# Nanobody variants against a Metabacillus DUF2283 domain-containing protein

The starting design is a 123-residue nanobody (VHH) that is modelled with all three CDR loops against its target, a DUF2283 domain-containing protein from Metabacillus. Every structure and effect described here is computed, and none rests on a binding measurement.

Target sequence: MKAKLSYDSEADMGYIYLNANKEISIDLTEELEVNAFISIDIDKKKTIEGIELSADEAAGLRDLLYKGETYTKTDHPYLKTGHGFSLRISEKAVKSRYRVSGVTFCFAEDEYKGFIGIDLDIPEELS

Starting design: QLQLQESGPGLVKPSETLSLTCTVSGGSSVADHHTWGWIRQPPGKGLEWIGDILGLGSADYNPSLENRVTISVDTSKNQFSLKLSSVTAADTAVYYCARPRVGGRRAGDFDVRGQGTLVTVSS

Residues are numbered sequentially along each chain, without an antibody numbering scheme, and all edits are to the binder.

In CDR1, H33 rests against target Y7, S9, R62 and Y66, and H34 hydrogen-bonds to target D8 and S9. In CDR2, D52 and D60 form salt bridges with target K22, which D60 supplements with one to target K4. In CDR3, V102 lies against target Y7, D8, M13 and G14, while R105 extends across target Y15, Y17, K22 and I26.

## CDR3 and its neighbouring loops

The variant combining R105W and R106S is predicted to be beneficial relative to the start. Binder W105 keeps the hydrogen bond to target Y15, gives up arginine's bonds to the target backbone, and packs against target Y15, Y17, N19, I24, I26 and E49. Binder R106 only grazes target E23, and S106 has no stable contact. An aromatic ring plausibly suits this patch of tyrosines and isoleucines, although the two edits cannot be credited separately. The variant becomes the current lead.

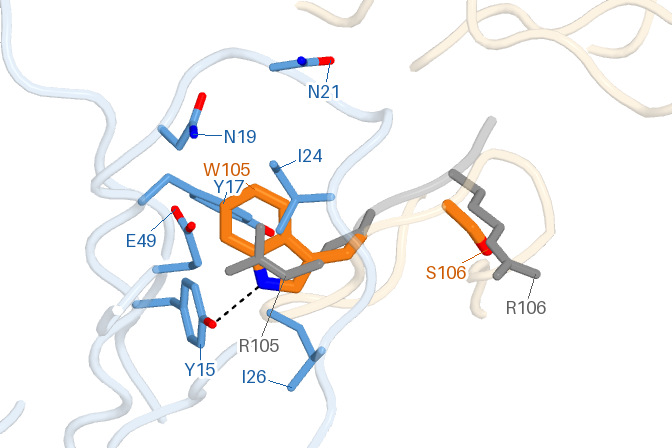
R105W and R106S near target Y15, Y17, I24 and I26, with old side chains in gray, new ones in orange and target residues in blue. These views use one predicted model apiece and draw its polar contacts as dashes; only those that persist from model to model count as bonds in the text.

Introducing D32H with V102L is predicted to be strongly deleterious. In the current lead, the backbone of CDR1 residue D32 hydrogen-bonds to target Y66, and binder V102 fits against target S6, Y7, D8 and M13. The variant cannot be placed reliably on the target. The longer leucine may crowd its site, but either edit could be responsible, and neither is kept.

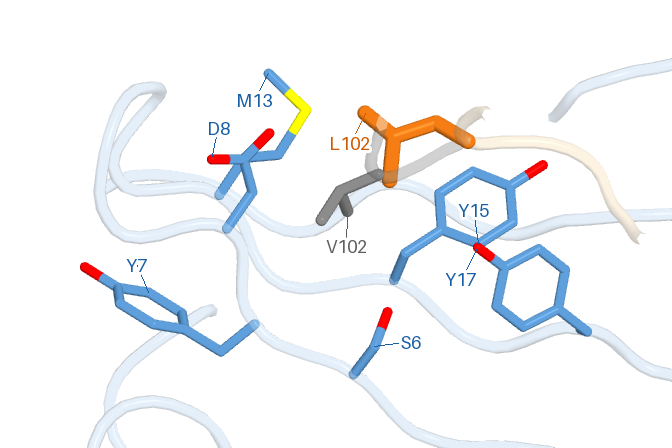
V102L beside target S6, Y7, D8, M13, Y15 and Y17.

For P100W in CDR3, the predicted effect is beneficial. Proline has no lasting contact with the target, whereas tryptophan lies against target K22, and its broad ring probably suits the long lysine side chain. Elsewhere, binder H33 gains backbone hydrogen bonds with target S6 and Y7, and framework W49 reaches target N21, while some packing on target R62, L65 and Y66 is lost. The edit is carried forward.

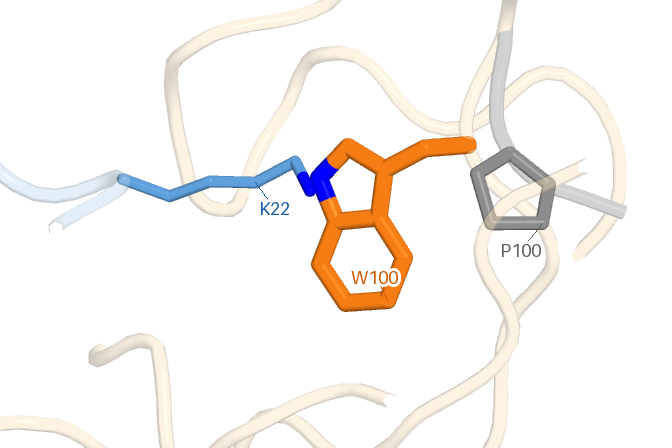
P100W next to target K22.

## CDR1, CDR2 and the target strands

Together, T35E in CDR1 and G57W in CDR2 are predicted to be highly deleterious. Both original residues make only marginal contact. Binder E35 forms salt bridges with target K4 and K22 and a hydrogen bond to target Y17, and binder W57 meets target Y66, while binder L54 loses its contact with target S6. These mostly added contacts do not explain the result. Burying another acid near the binder's aspartates or replacing a loop glycine may carry a cost. The pair is discarded.

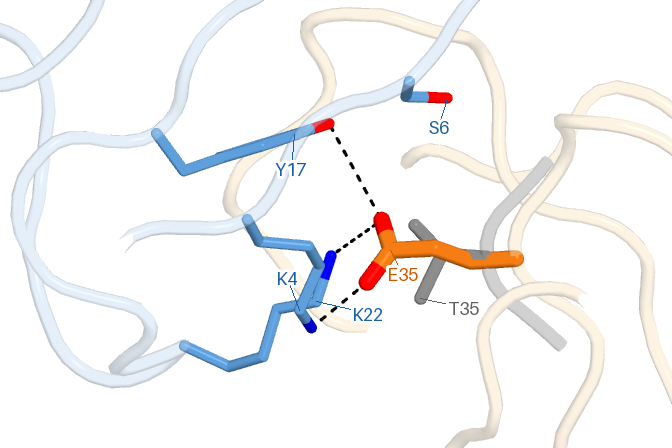
T35E among target K4, S6, Y17 and K22.

G103A, in CDR3, is predicted to be severely deleterious. The backbone of binder G103 hydrogen-bonds to target Y17, and adding a single methyl group leaves no dependable model of the complex. The loop may lie too close to the target strands to admit a side chain, or may need backbone angles that favor glycine. The current lead is unchanged.

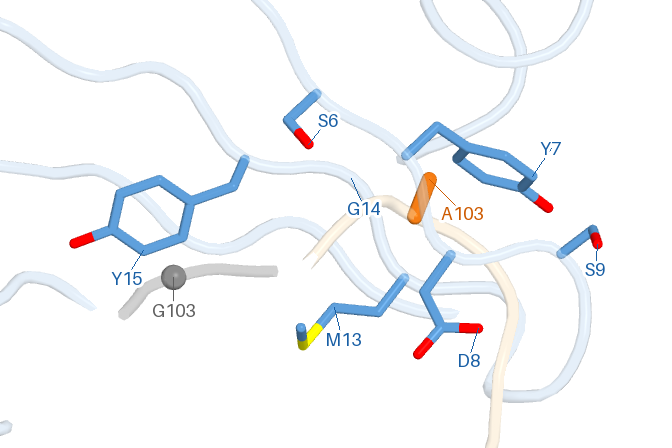
G103A, with the variant laid onto the earlier design's pose, near target S6, Y7, D8, M13 and Y15.

The CDR2 edit S58D is predicted to be neutral. Serine hydrogen-bonds to target K2, whereas aspartate finds no steady partner despite its complementary charge. That hydrogen bond therefore appears to contribute little, and serine stays.

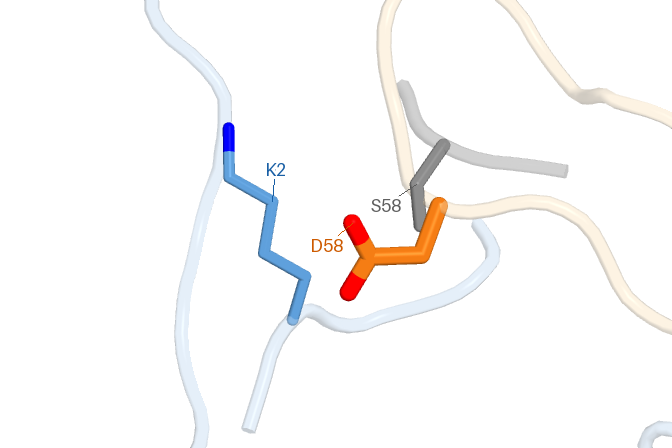
S58D and target K2.

## The tyrosine patch and the CDR2 edge

W105H is predicted to be beneficial. The smaller ring retains the hydrogen bond to target Y15 and the packing on target Y15, Y17, I24, I26 and E49, though it no longer reaches target N19. New backbone-to-backbone hydrogen bonds join binder H105 to target E23 and I24, and binder A107 to target K22. Binder H33 loses its bond to target S6, and binder P63 its contact with target N21. Histidine seems to preserve the useful ring contacts while letting CDR3 pair with the target loop. This variant is now the current lead.

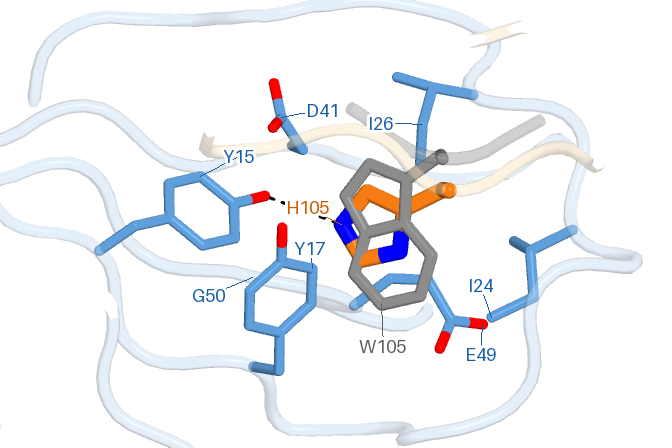
W105H among target Y15, Y17, I24, I26, D41, E49 and G50.

With S58T, the prediction is neutral. In the current lead, binder S58 only brushes target K2, and threonine makes no persistent contact. Like the aspartate variant, this suggests a peripheral position, and the edit is not adopted.

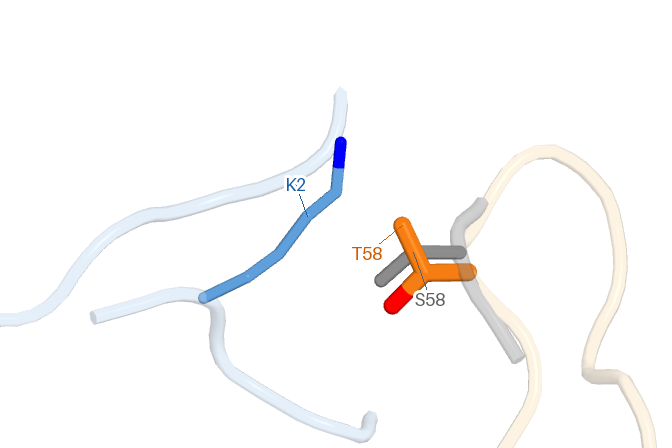
S58T and target K2.

The G103M variant is predicted to be strongly deleterious. Glycine supports a backbone hydrogen bond to target Y17, but with methionine no trustworthy binding arrangement emerges. A flexible side chain appears no easier to accommodate than alanine's methyl group, so glycine is retained.

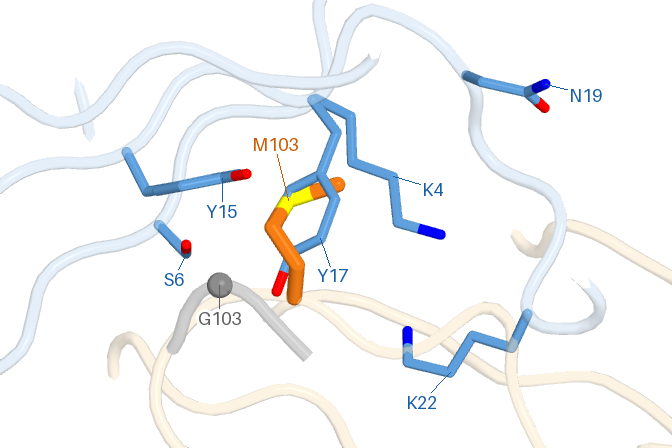
G103M, with the variant laid onto the earlier design's pose, near target K4, S6, Y15, Y17, N19 and K22.

For H105Y, a strongly deleterious effect is predicted. Tyrosine covers the same target residues as histidine and hydrogen-bonds to the backbone of target N19 and E49. However, the bond to target Y15 and the backbone pairing with target E23 and I24 disappear. So do the bonds from binder A107 to target K22 and from framework N62 to target E23. Ring packing alone thus seems insufficient. Histidine and tryptophan both offer a ring NH and both bond to target Y15, which may help distinguish them from tyrosine. The current lead keeps H105.

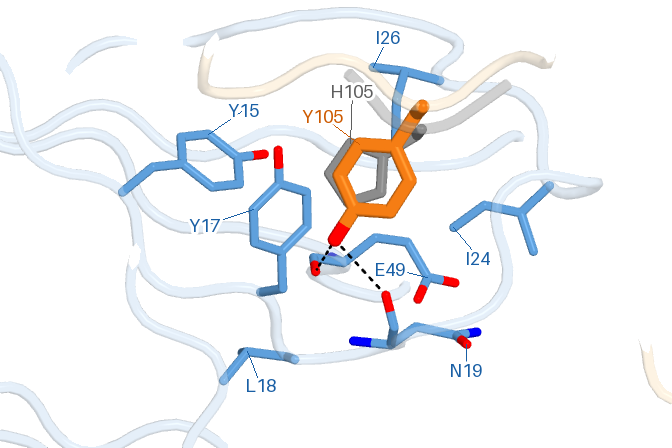
H105Y among target Y15, Y17, N19, I24, I26 and E49.

## Around target K4 and K22

D60E, in CDR2, is predicted to be highly deleterious. Binder D60 sits against target K4 and A20 and forms a salt bridge with that lysine, whereas E60 holds no stable contact with the target. Because the charge is unchanged, the likely cause is geometric: one extra methylene may put the carboxylate out of position. Aspartate remains.

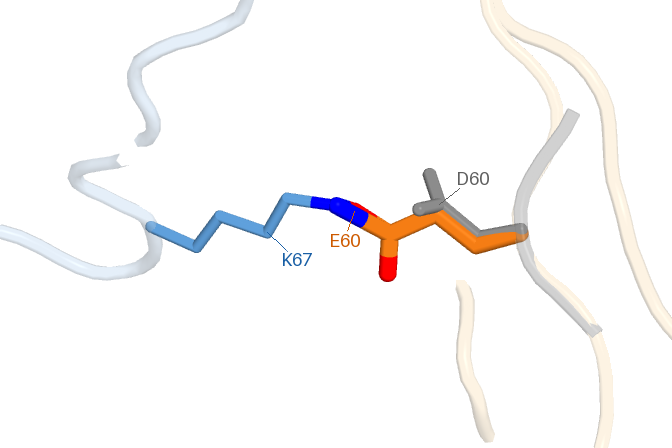
D60E, with the old binder laid onto the new pose and target K67 drawn.

The predicted effect of W100R is severely deleterious. Arginine still lies against target K22, but that lysine loses its hydrogen bond with binder T35 and its salt bridge with binder D52. Binder L54 also parts from target S6. A positive charge beside the lysine probably disturbs a polar network that the neutral tryptophan leaves intact. The edit is dropped.

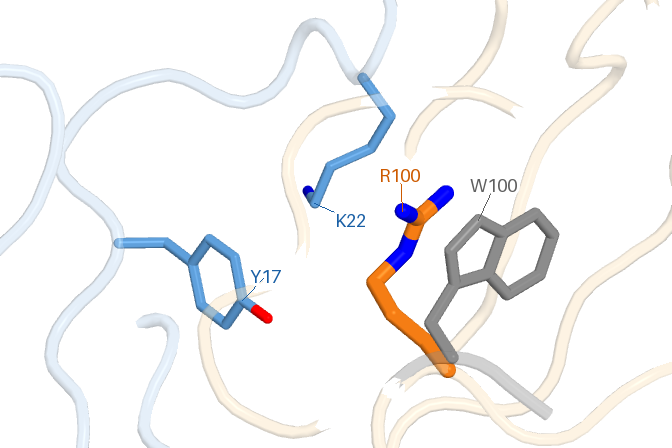
W100R beside target Y17 and K22.

## CDR1 and CDR3 along the strand surface

H33W, in CDR1, is predicted to be neutral. Tryptophan preserves the backbone pairing with target Y7 and the packing on target Y7 and L65, and adds contact with target S6. It gives up histidine's packing and hydrogen bond with target Y66, and binder V102 loses contact with target Y7. Gains and losses may roughly cancel, and histidine stays in the current lead.

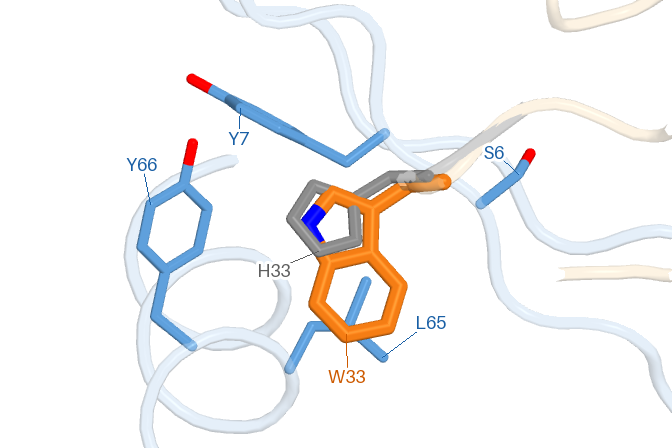
H33W beside target S6, Y7, L65 and Y66.

For V102H, the prediction is strongly deleterious. Binder V102 nestles among target S6, Y7, D8, M13 and Y15, and the histidine variant has no reliable placement. A larger, more polar ring probably fits poorly where the compact valine sits. This agrees with the variant containing V102L, but here the position is tested alone. Valine is kept.

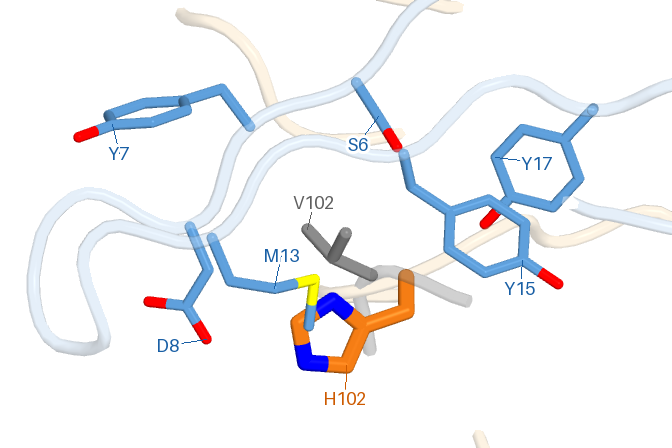
V102H, with the variant laid onto the earlier design's pose, among target S6, Y7, D8, M13, Y15 and Y17.

Pairing W100Q with G104W is predicted to be severely deleterious. In the current lead, binder W100 covers target K22, and the backbone of binder G104 hydrogen-bonds to target Y17. The variant's position on the target is too uncertain to assign contacts. Removing the ring from the lysine, adding bulk to the glycine segment, or both could account for this, and neither edit is carried forward.

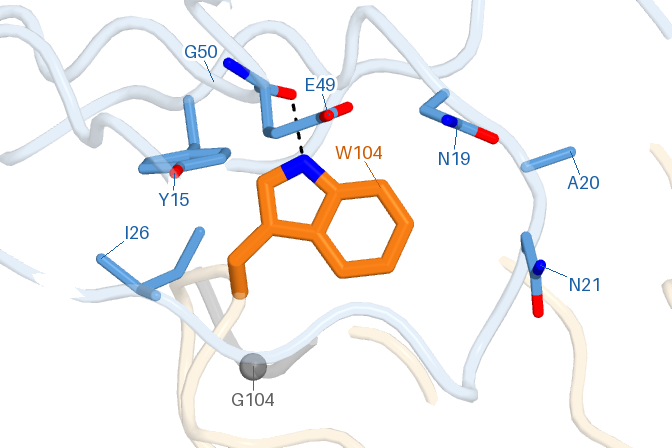
G104W near target Y15, N19, A20, N21, I26, E49 and G50.

G103Q is predicted to be highly deleterious. It replaces the glycine whose backbone bonds to target Y17, and the resulting complex cannot be modelled with confidence. Small, hydrophobic and polar side chains all fare alike here, which points to a need for glycine itself. The edit is rejected.

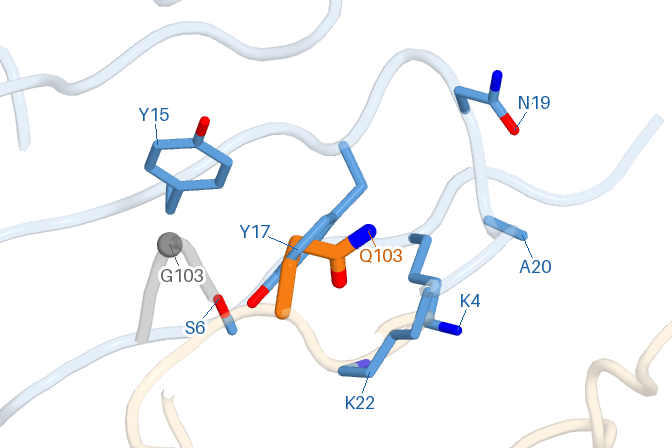
G103Q, with the variant laid onto the earlier design's pose, near target K4, S6, Y15, Y17, N19, A20 and K22.

## The interface as a whole

The highest-ranked design differs from the start by P100W, R105H and R106S, a combination predicted to be strongly beneficial. Its interface is modelled with confidence.

Final design: QLQLQESGPGLVKPSETLSLTCTVSGGSSVADHHTWGWIRQPPGKGLEWIGDILGLGSADYNPSLENRVTISVDTSKNQFSLKLSSVTAADTAVYYCARWRVGGHSAGDFDVRGQGTLVTVSS

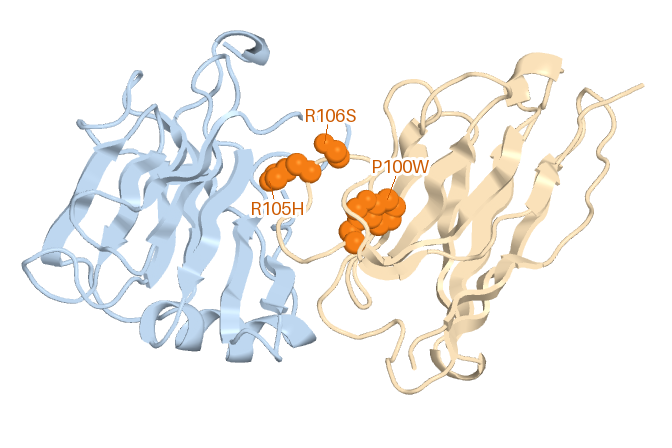
The final complex, with the target in pale blue, the binder in pale orange and the side chains that differ from the start as orange spheres.

The predictions favor a binder whose CDR3 lies close against the target strands and pairs backbone to backbone with the target loop from K22 to I24. They favor a compact valine at binder position 102 and glycine at 103. Binder G104 shares the backbone bonding to target Y17, although its replacement is tested only alongside another edit. At binder position 105, histidine ranks above arginine, tryptophan and tyrosine, combining ring packing, a hydrogen bond to target Y15 and backbone pairing.

Around target K4 and K22, the favored arrangement has an uncharged aromatic ring at binder position 100 and a short acid at 60, accompanied by binder D52, T35 and W49. Binder position 33 accepts histidine or tryptophan, both of which keep the backbone bond to target Y7, and position 58 tolerates serine, threonine or aspartate.

The predictions disfavor a side chain at binder position 103, extra bulk at 102, tyrosine at 105, arginine at 100 and a longer acid at 60. Across these variants, close fit and intact hydrogen-bond networks appear to matter more than additional contacts.